# Fitting a nanobody to ribosomal protein L21

How does a binder cover exposed hydrocarbon while satisfying the polar groups beside it? That is the problem at this site on 50S ribosomal protein L21 from Candidatus Legionella polyplacis, whose strands present leucine, valine, isoleucine and phenylalanine next to asparagine, glutamine and serine. The binder is a 122-residue nanobody. All structures and outcomes here come from computation, and none reflects a measured affinity.

Target sequence: MNAVILLGGKQYSIKIGDLLIVELLSVKIKKELNIKDVLLIFDNNKCLIGNPFVQNSFVKIKILEHLKHDKITVLKFKRRKHYIKRFGHRQCCTKIQVLDINYNNS

Starting nanobody: QVQLAESGGGLVQAGGSLRLSCAASGRGFDPIALGWFRQAPGKERDFVAGIVFIDGETYYADSVKGRFTITRDNYKNTLYLQMDSLKPEDTAVYYCKGLYMNRRTRRPPAVWGQGTLVTVSS

Numbering runs sequentially along each chain and follows no antibody scheme. The nanobody begins by meeting the target through its three binding loops, CDR1, CDR2 and CDR3, and part of its framework. Each variant edits the current lead, initially the starting nanobody, and is compared with it. Edits carry forward only when a variant becomes the lead.

## Leu99Glu

With Leu99Glu in CDR3, predicted binding is far weaker. The leucine lies against the target's Leu39 and Ile49, whereas the glutamate variant has no reliable docked position. A carboxylate is costly to remove from water, and these hydrocarbon neighbours probably offer nothing in return.

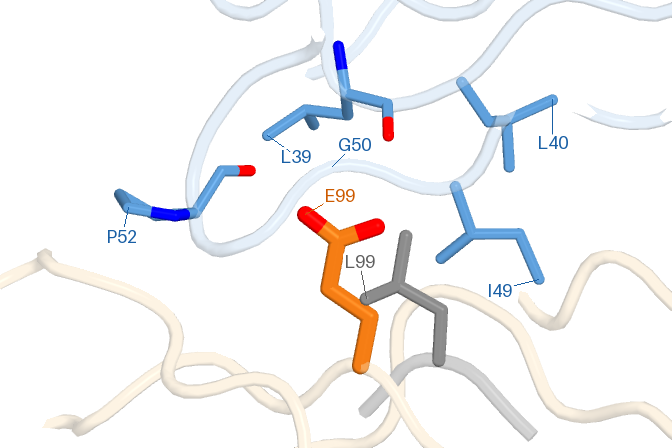
Leu99Glu near target Leu39, Ile49 and Pro52, with the old side chain gray, the new one orange and target residues blue. Each close-up shows one of several predicted models, with close polar atoms joined by dashes; the discussion ignores those that don't recur across predictions.

## Ala110Gly

Ala110Gly, also in CDR3, leaves the modelled interface essentially unchanged. The alanine only grazes the target's Ile49 and Gly50, and glycine makes no lasting contact. The methyl group apparently contributes little. The lead keeps alanine.

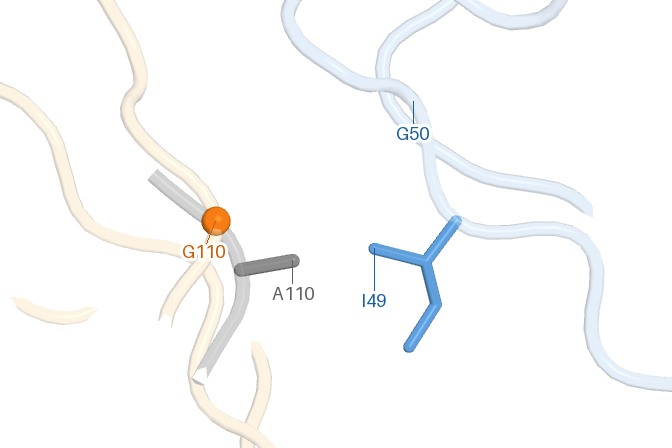
Ala110Gly beside target Ile49 and Gly50.

## Pro108Met/Ala110Tyr

The modelled interface deteriorates sharply with the CDR3 pair Pro108Met/Ala110Tyr. Pro108 had rested on the target's Leu39 and Pro52, with Ala110 at the edge of Ile49 and Gly50. Now the complex cannot be placed with confidence. Two larger side chains may crowd this surface, but either edit could be responsible.

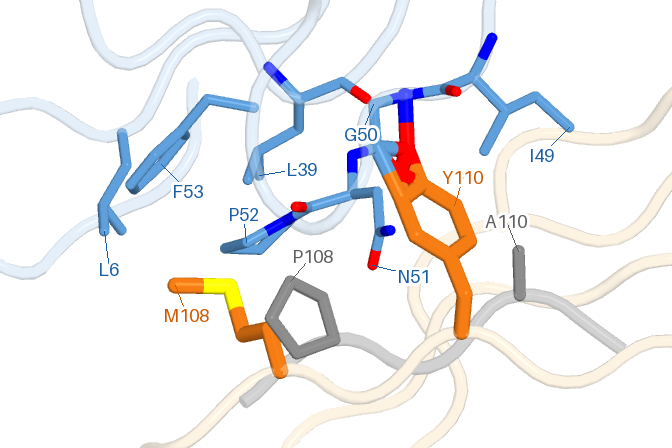
Pro108Met/Ala110Tyr near target Leu39, Ile49, Gly50 and Pro52.

## Asp55Ala

After Asp55Ala in CDR2, predicted binding is about the same. The aspartate hydrogen-bonds to the target's Ser13, which alanine merely brushes. The bond may be worth little overall because water can satisfy both partners. Aspartate stays in the lead.

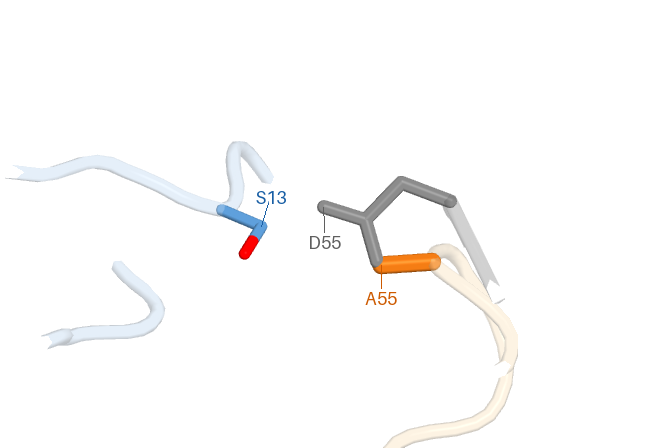
Asp55Ala beside target Ser13.

## Ile32Glu

Ile32Glu in CDR1 makes the modelled interaction much weaker. Isoleucine fits against the target's Gln11 and Leu39, and with glutamate no dependable arrangement emerges. Although glutamine could in principle bond to a carboxylate, the likely need here is nonpolar cover for Leu39.

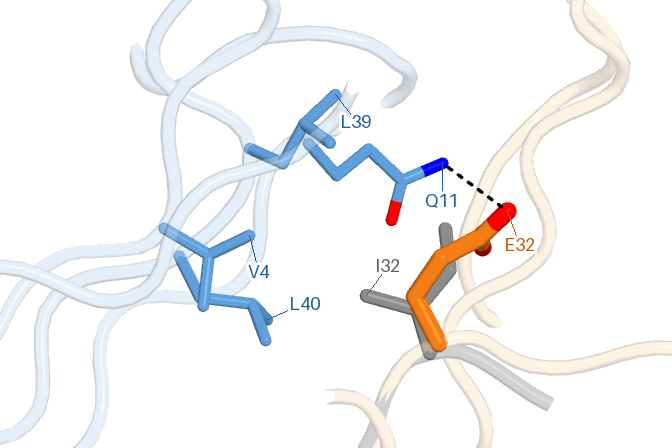
Ile32Glu among target Val4, Gln11, Leu39 and Leu40.

## Glu57Lys

Glu57Lys reverses a charge in CDR2, and predicted binding is stronger. Neither side chain holds a steady contact with the target, so the contacts do not explain the gain. Longer-range electrostatics or an effect on the loop's shape is possible. This variant becomes the current lead.

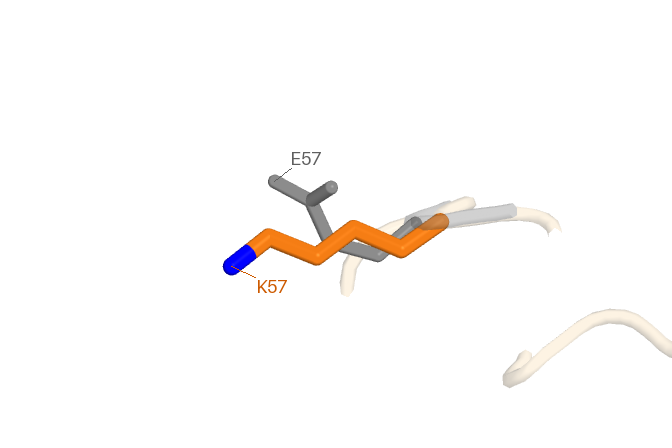
Glu57Lys, with no target residue close enough to be drawn.

## Tyr59Asn

The modelled interaction gets weaker with Tyr59Asn in CDR2. Tyrosine spans the target's Asn2 and Phe42, while the shorter asparagine reaches only Phe42. The binder's Arg106 gains a hydrogen bond to the backbone of target Gly9, but this apparently cannot make up for losing the broad aromatic ring.

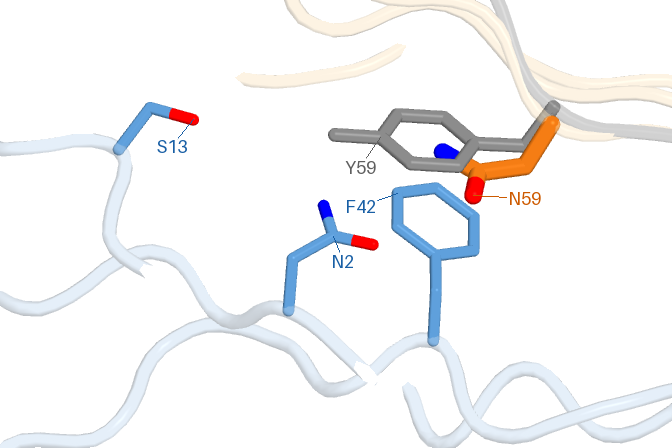
Tyr59Asn near target Asn2, Ser13 and Phe42.

## Ile32Ala/Leu99Arg

Predicted binding is weaker when Ile32Ala/Leu99Arg changes CDR1 and CDR3 together. Alanine scarcely reaches the target's Gln11 and Leu39, which isoleucine had covered. Arginine keeps the leucine's contacts with target Leu39 and Ile49, adds Pro52, and hydrogen-bonds to the backbone of Gly50 and Pro52. The binder's Lys57 also comes near the target's Lys15, a like charge.

Lost packing, a partly buried arginine or repulsion could each matter, and this variant cannot separate them. New hydrogen bonds do not guarantee a better design.

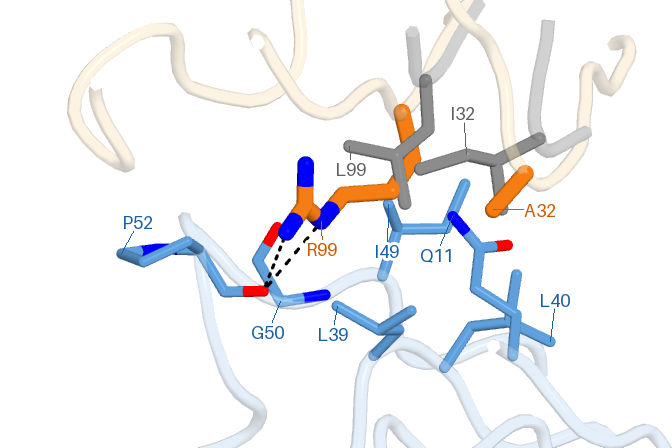
Ile32Ala/Leu99Arg near target Gln11, Leu39, Ile49, Gly50 and Pro52.

## Asp55Ser

With Asp55Ser in CDR2, the modelled interface deteriorates. Serine gives up the hydrogen bond to target Ser13 and only skims that residue. The binder's Val52 also leaves target Val4, although its Lys97 and Arg106 gain bonds to the backbone of target Ile49 and Gly9, respectively.

Alanine lost the same Ser13 bond without penalty, albeit in an earlier lead. The lost valine packing is therefore a more plausible cause than the missing bond alone.

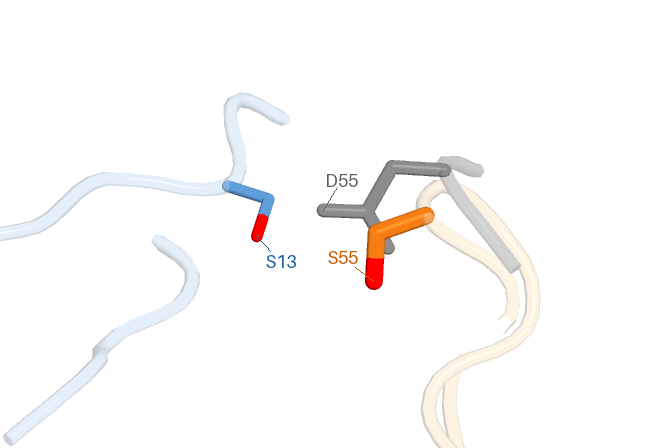
Asp55Ser beside target Ser13.

## Val52Met

Val52Met, another CDR2 edit, leaves predicted binding far weaker. The compact valine sits against the target's Val4, and the methionine variant finds no trustworthy fit. Both side chains are hydrophobic, which suggests that this space limits length and shape.

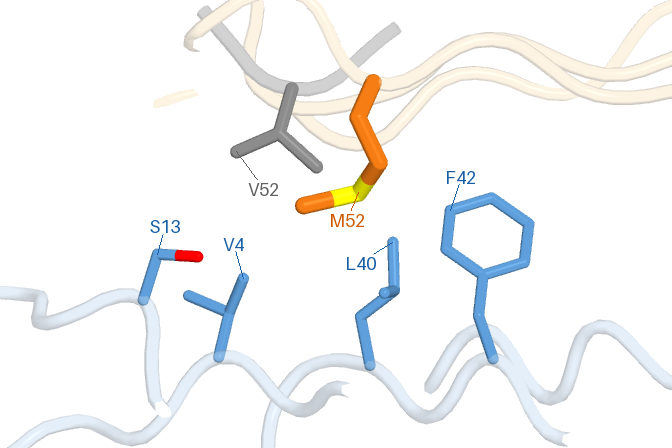
Val52Met among target Val4, Ser13, Leu40 and Phe42.

## Pro108Lys

The modelled interface improves with Pro108Lys in CDR3. Proline contacts the target's Leu39 and Pro52; lysine keeps Pro52 and exchanges Leu39 for Leu6. Its methylene chain can plausibly lie along these nonpolar residues while the charged tip stays in water. Removing proline may also let the loop adjust. The current lead now carries Glu57Lys/Pro108Lys.

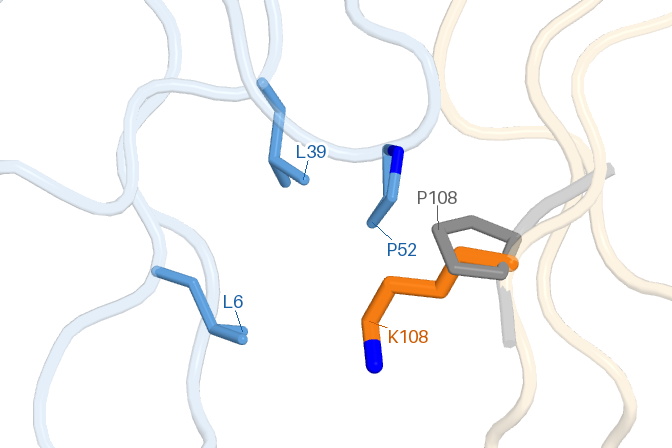
Pro108Lys near target Leu6, Leu39 and Pro52.

## Ile32Leu/Ala33Leu

Under the CDR1 edits Ile32Leu/Ala33Leu, the modelled interaction gets much weaker. In the lead, Ile32 meets the target's Gln11 and Leu39, and Ala33 is tucked against its Leu40. With both leucines, the binding geometry is uncertain. Extra bulk at 33 may not fit, or the altered branching at 32 may matter; the two are not tested separately.

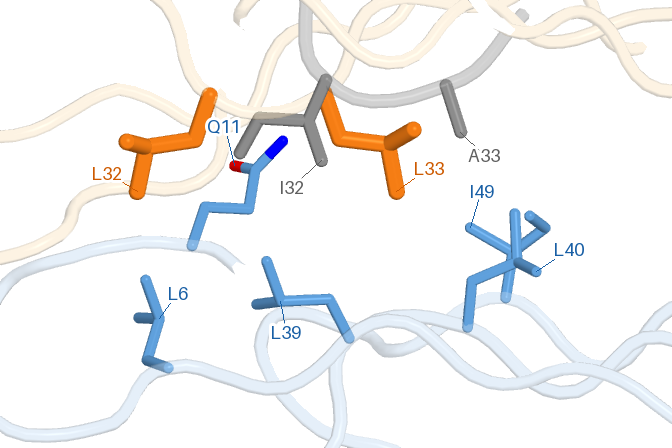
Ile32Leu/Ala33Leu near target Gln11, Leu39 and Leu40.

## Ile32Pro

Ile32Pro in CDR1 causes the modelled interface to deteriorate severely. Proline loses the target's Leu39 and hardly touches its Gln11, and the whole nanobody shifts. Binder Leu99 moves from target Leu39 to Leu40 and Phe42, and framework Phe37 leaves target Ile49. At target Asn45, binder Ala61 gains a contact while binder Asp62 loses its hydrogen bond.

Proline's short reach and constrained backbone probably remove a support that helps position the rest of the interface.

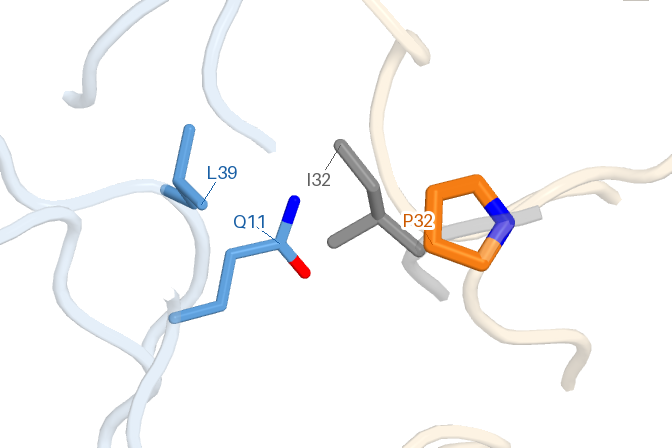
Ile32Pro beside target Gln11 and Leu39.

## Arg106Leu/Lys108Pro

For the CDR3 pair Arg106Leu/Lys108Pro, predicted binding is weaker. Arginine's light touch on target Gly9 disappears, and the restored proline keeps target Pro52 but not Leu6. Framework Phe47 also loses contact with target Asn45. The result agrees with the earlier preference for lysine at 108, so it says little about position 106 alone.

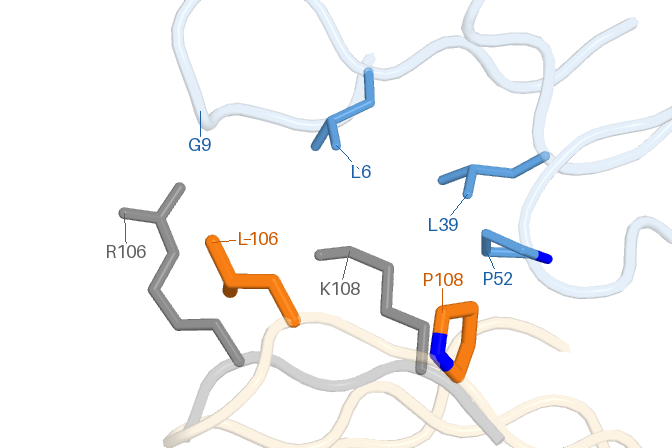
Arg106Leu/Lys108Pro near target Leu6, Gly9, Leu39 and Pro52.

## Leu34Met/Pro109Glu

The modelled interaction gets stronger with Leu34Met/Pro109Glu, in CDR1 and CDR3 respectively. Neither original residue has a steady target contact, and the replacements only graze the target, methionine at Ile49 and glutamate at Pro52.

The clearer changes lie elsewhere. Binder Val52 now packs against target Leu40, and binder Lys97 hydrogen-bonds to target Asn51 and the backbone of Ile49. Framework Phe37 and Phe47 give up target Cys47 and Asn45, respectively. The gain may come from an indirect adjustment of the loops, though neither edit can be credited alone. Both join the current lead.

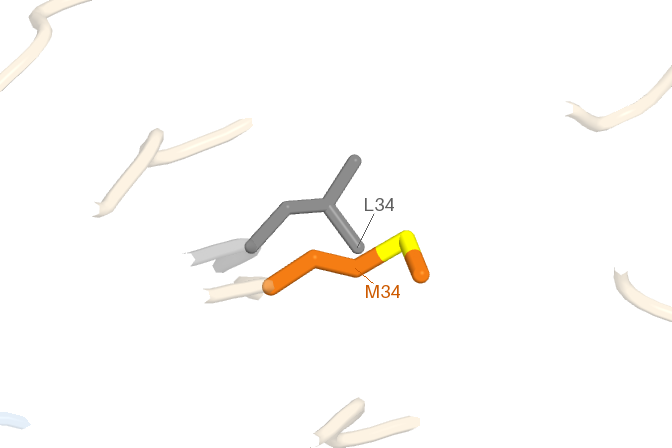
Leu34Met, with no target residue close enough to be drawn.

## Tyr59Glu

Predicted binding is far weaker with Tyr59Glu in CDR2. Like asparagine, glutamate retains the target's Phe42 but loses its Asn2. Framework Phe47 slides off Phe42 toward target Asn45 and Lys46, while binder Val52 picks up Phe42. Both replacements suggest that the ring matters, and a charge beside the target's phenylalanine may add a further cost.

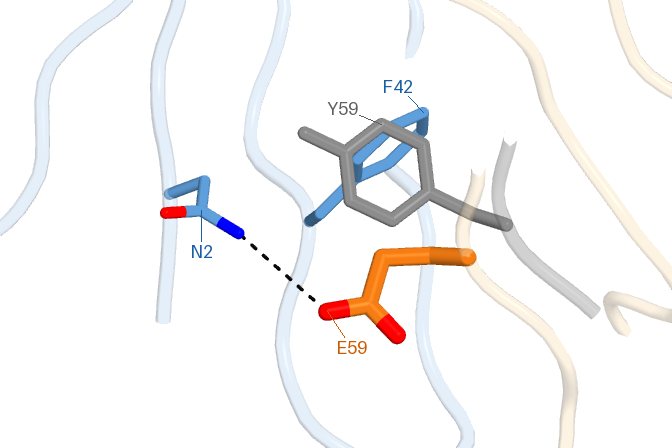
Tyr59Glu beside target Asn2 and Phe42.

## Leu99Phe

Leu99Phe in CDR3 makes the modelled interaction weaker. The ring still meets the target's Leu39 and Ile49, and trades Pro52 for Gly50. Around it, binder Ile32, Phe37 and Val52 lose target Leu39, Ile49 and Leu40, respectively. Binder Phe37 moves to target Cys47, and binder Phe47 gains target Asn45 and Lys46. The larger, flatter side chain seems to keep its own contacts at its neighbours' expense.

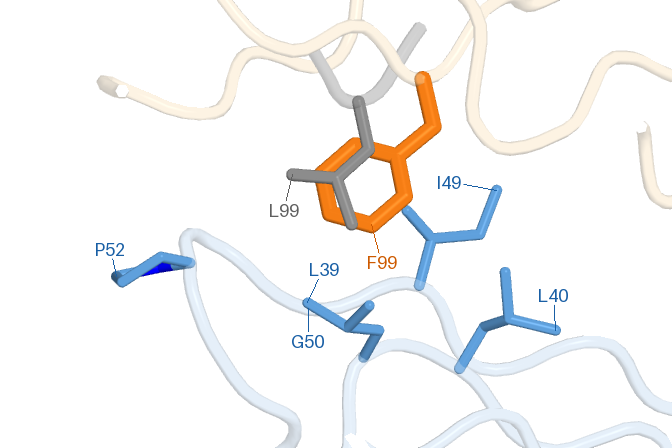
Leu99Phe near target Leu39, Ile49, Gly50 and Pro52.

## Lys97Arg

The modelled interface deteriorates greatly with Lys97Arg in CDR3. Arginine still lies against the target's Ile49 but lacks lysine's hydrogen bonds to that residue's backbone and to Asn51. The surrounding packing rearranges as it does with Leu99Phe, including the losses at target Leu39 and Leu40. Since the charge is unchanged, the likely cause is geometry: a broad guanidinium group may not fit where a compact amine does.

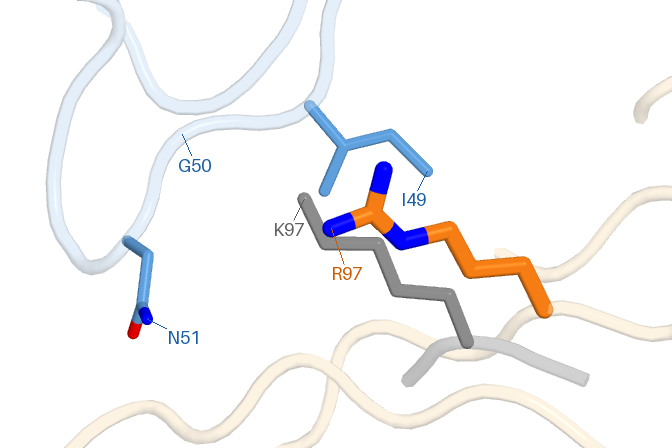
Lys97Arg beside target Ile49, Gly50 and Asn51.

## Lys57Leu

With Lys57Leu in CDR2, predicted binding is much weaker. In this lead, lysine only brushes the target's Asn2 and Ser13, and leucine makes no consistent contact. So small a change in contacts does not account for so large a loss. Lysine outperforms both glutamate and leucine, which hints that positive charge helps here, beyond simply removing an acid.

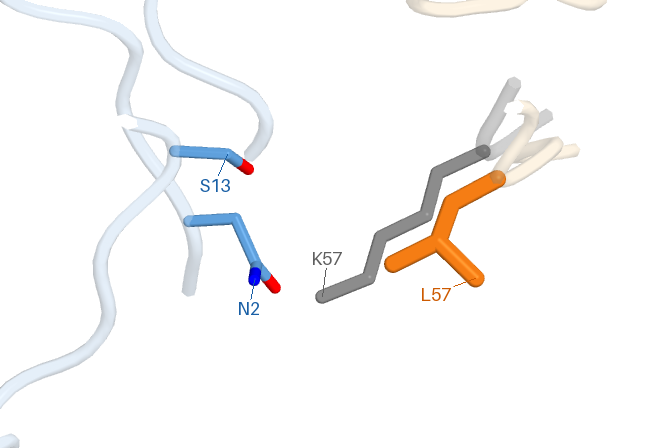
Lys57Leu near target Asn2 and Ser13.

## The resulting design

The best design carries Leu34Met/Glu57Lys/Pro108Lys/Pro109Glu. Its predicted binding is far stronger than that of the starting nanobody, and its interface is modelled with confidence.

Final nanobody: QVQLAESGGGLVQAGGSLRLSCAASGRGFDPIAMGWFRQAPGKERDFVAGIVFIDGKTYYADSVKGRFTITRDNYKNTLYLQMDSLKPEDTAVYYCKGLYMNRRTRRKEAVWGQGTLVTVSS

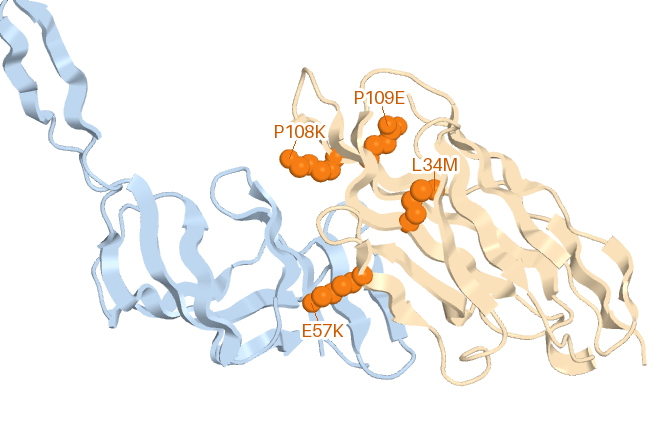
The whole final complex, with the target pale blue, the binder pale orange and side chains that differ from the start shown as orange spheres.

## What this target wants from a binder

The predictions favor closely fitted aliphatic side chains over the target's nonpolar strands: binder Ile32 against Gln11 and Leu39, Val52 against Val4 and Leu40, and Leu99 against Leu39, Ile49 and Pro52. They also favor an aromatic residue at binder position 59, where tyrosine spans target Asn2 and Phe42. Binder Phe37, Phe47, Ile54 and Asp62 extend the interface across target Ile49, Phe42 and Cys47, Gln11 to Ser13, and Asn45, respectively, but are never edited, so their preferences are unknown.

Lysine is favored at binder position 97, where it bonds to target Asn51 and the Ile49 backbone; at 108, where it lies along target Leu6 and Pro52; and at 57, for reasons the contacts leave open. Binder Met34 and Glu109 are supported only as a pair. Alanine at 55 and glycine at 110 are tolerated in the starting design, although serine at 55 is disfavored in a later lead.

The predictions argue against glutamate at binder positions 32, 59 and 99, proline at 32, leucine at 57, and larger side chains at 52, 97 and 99, even when these preserve hydrophobicity or charge. They favor keeping the nonpolar packing intact and placing charged groups where they can reach water or a well-positioned hydrogen-bond partner.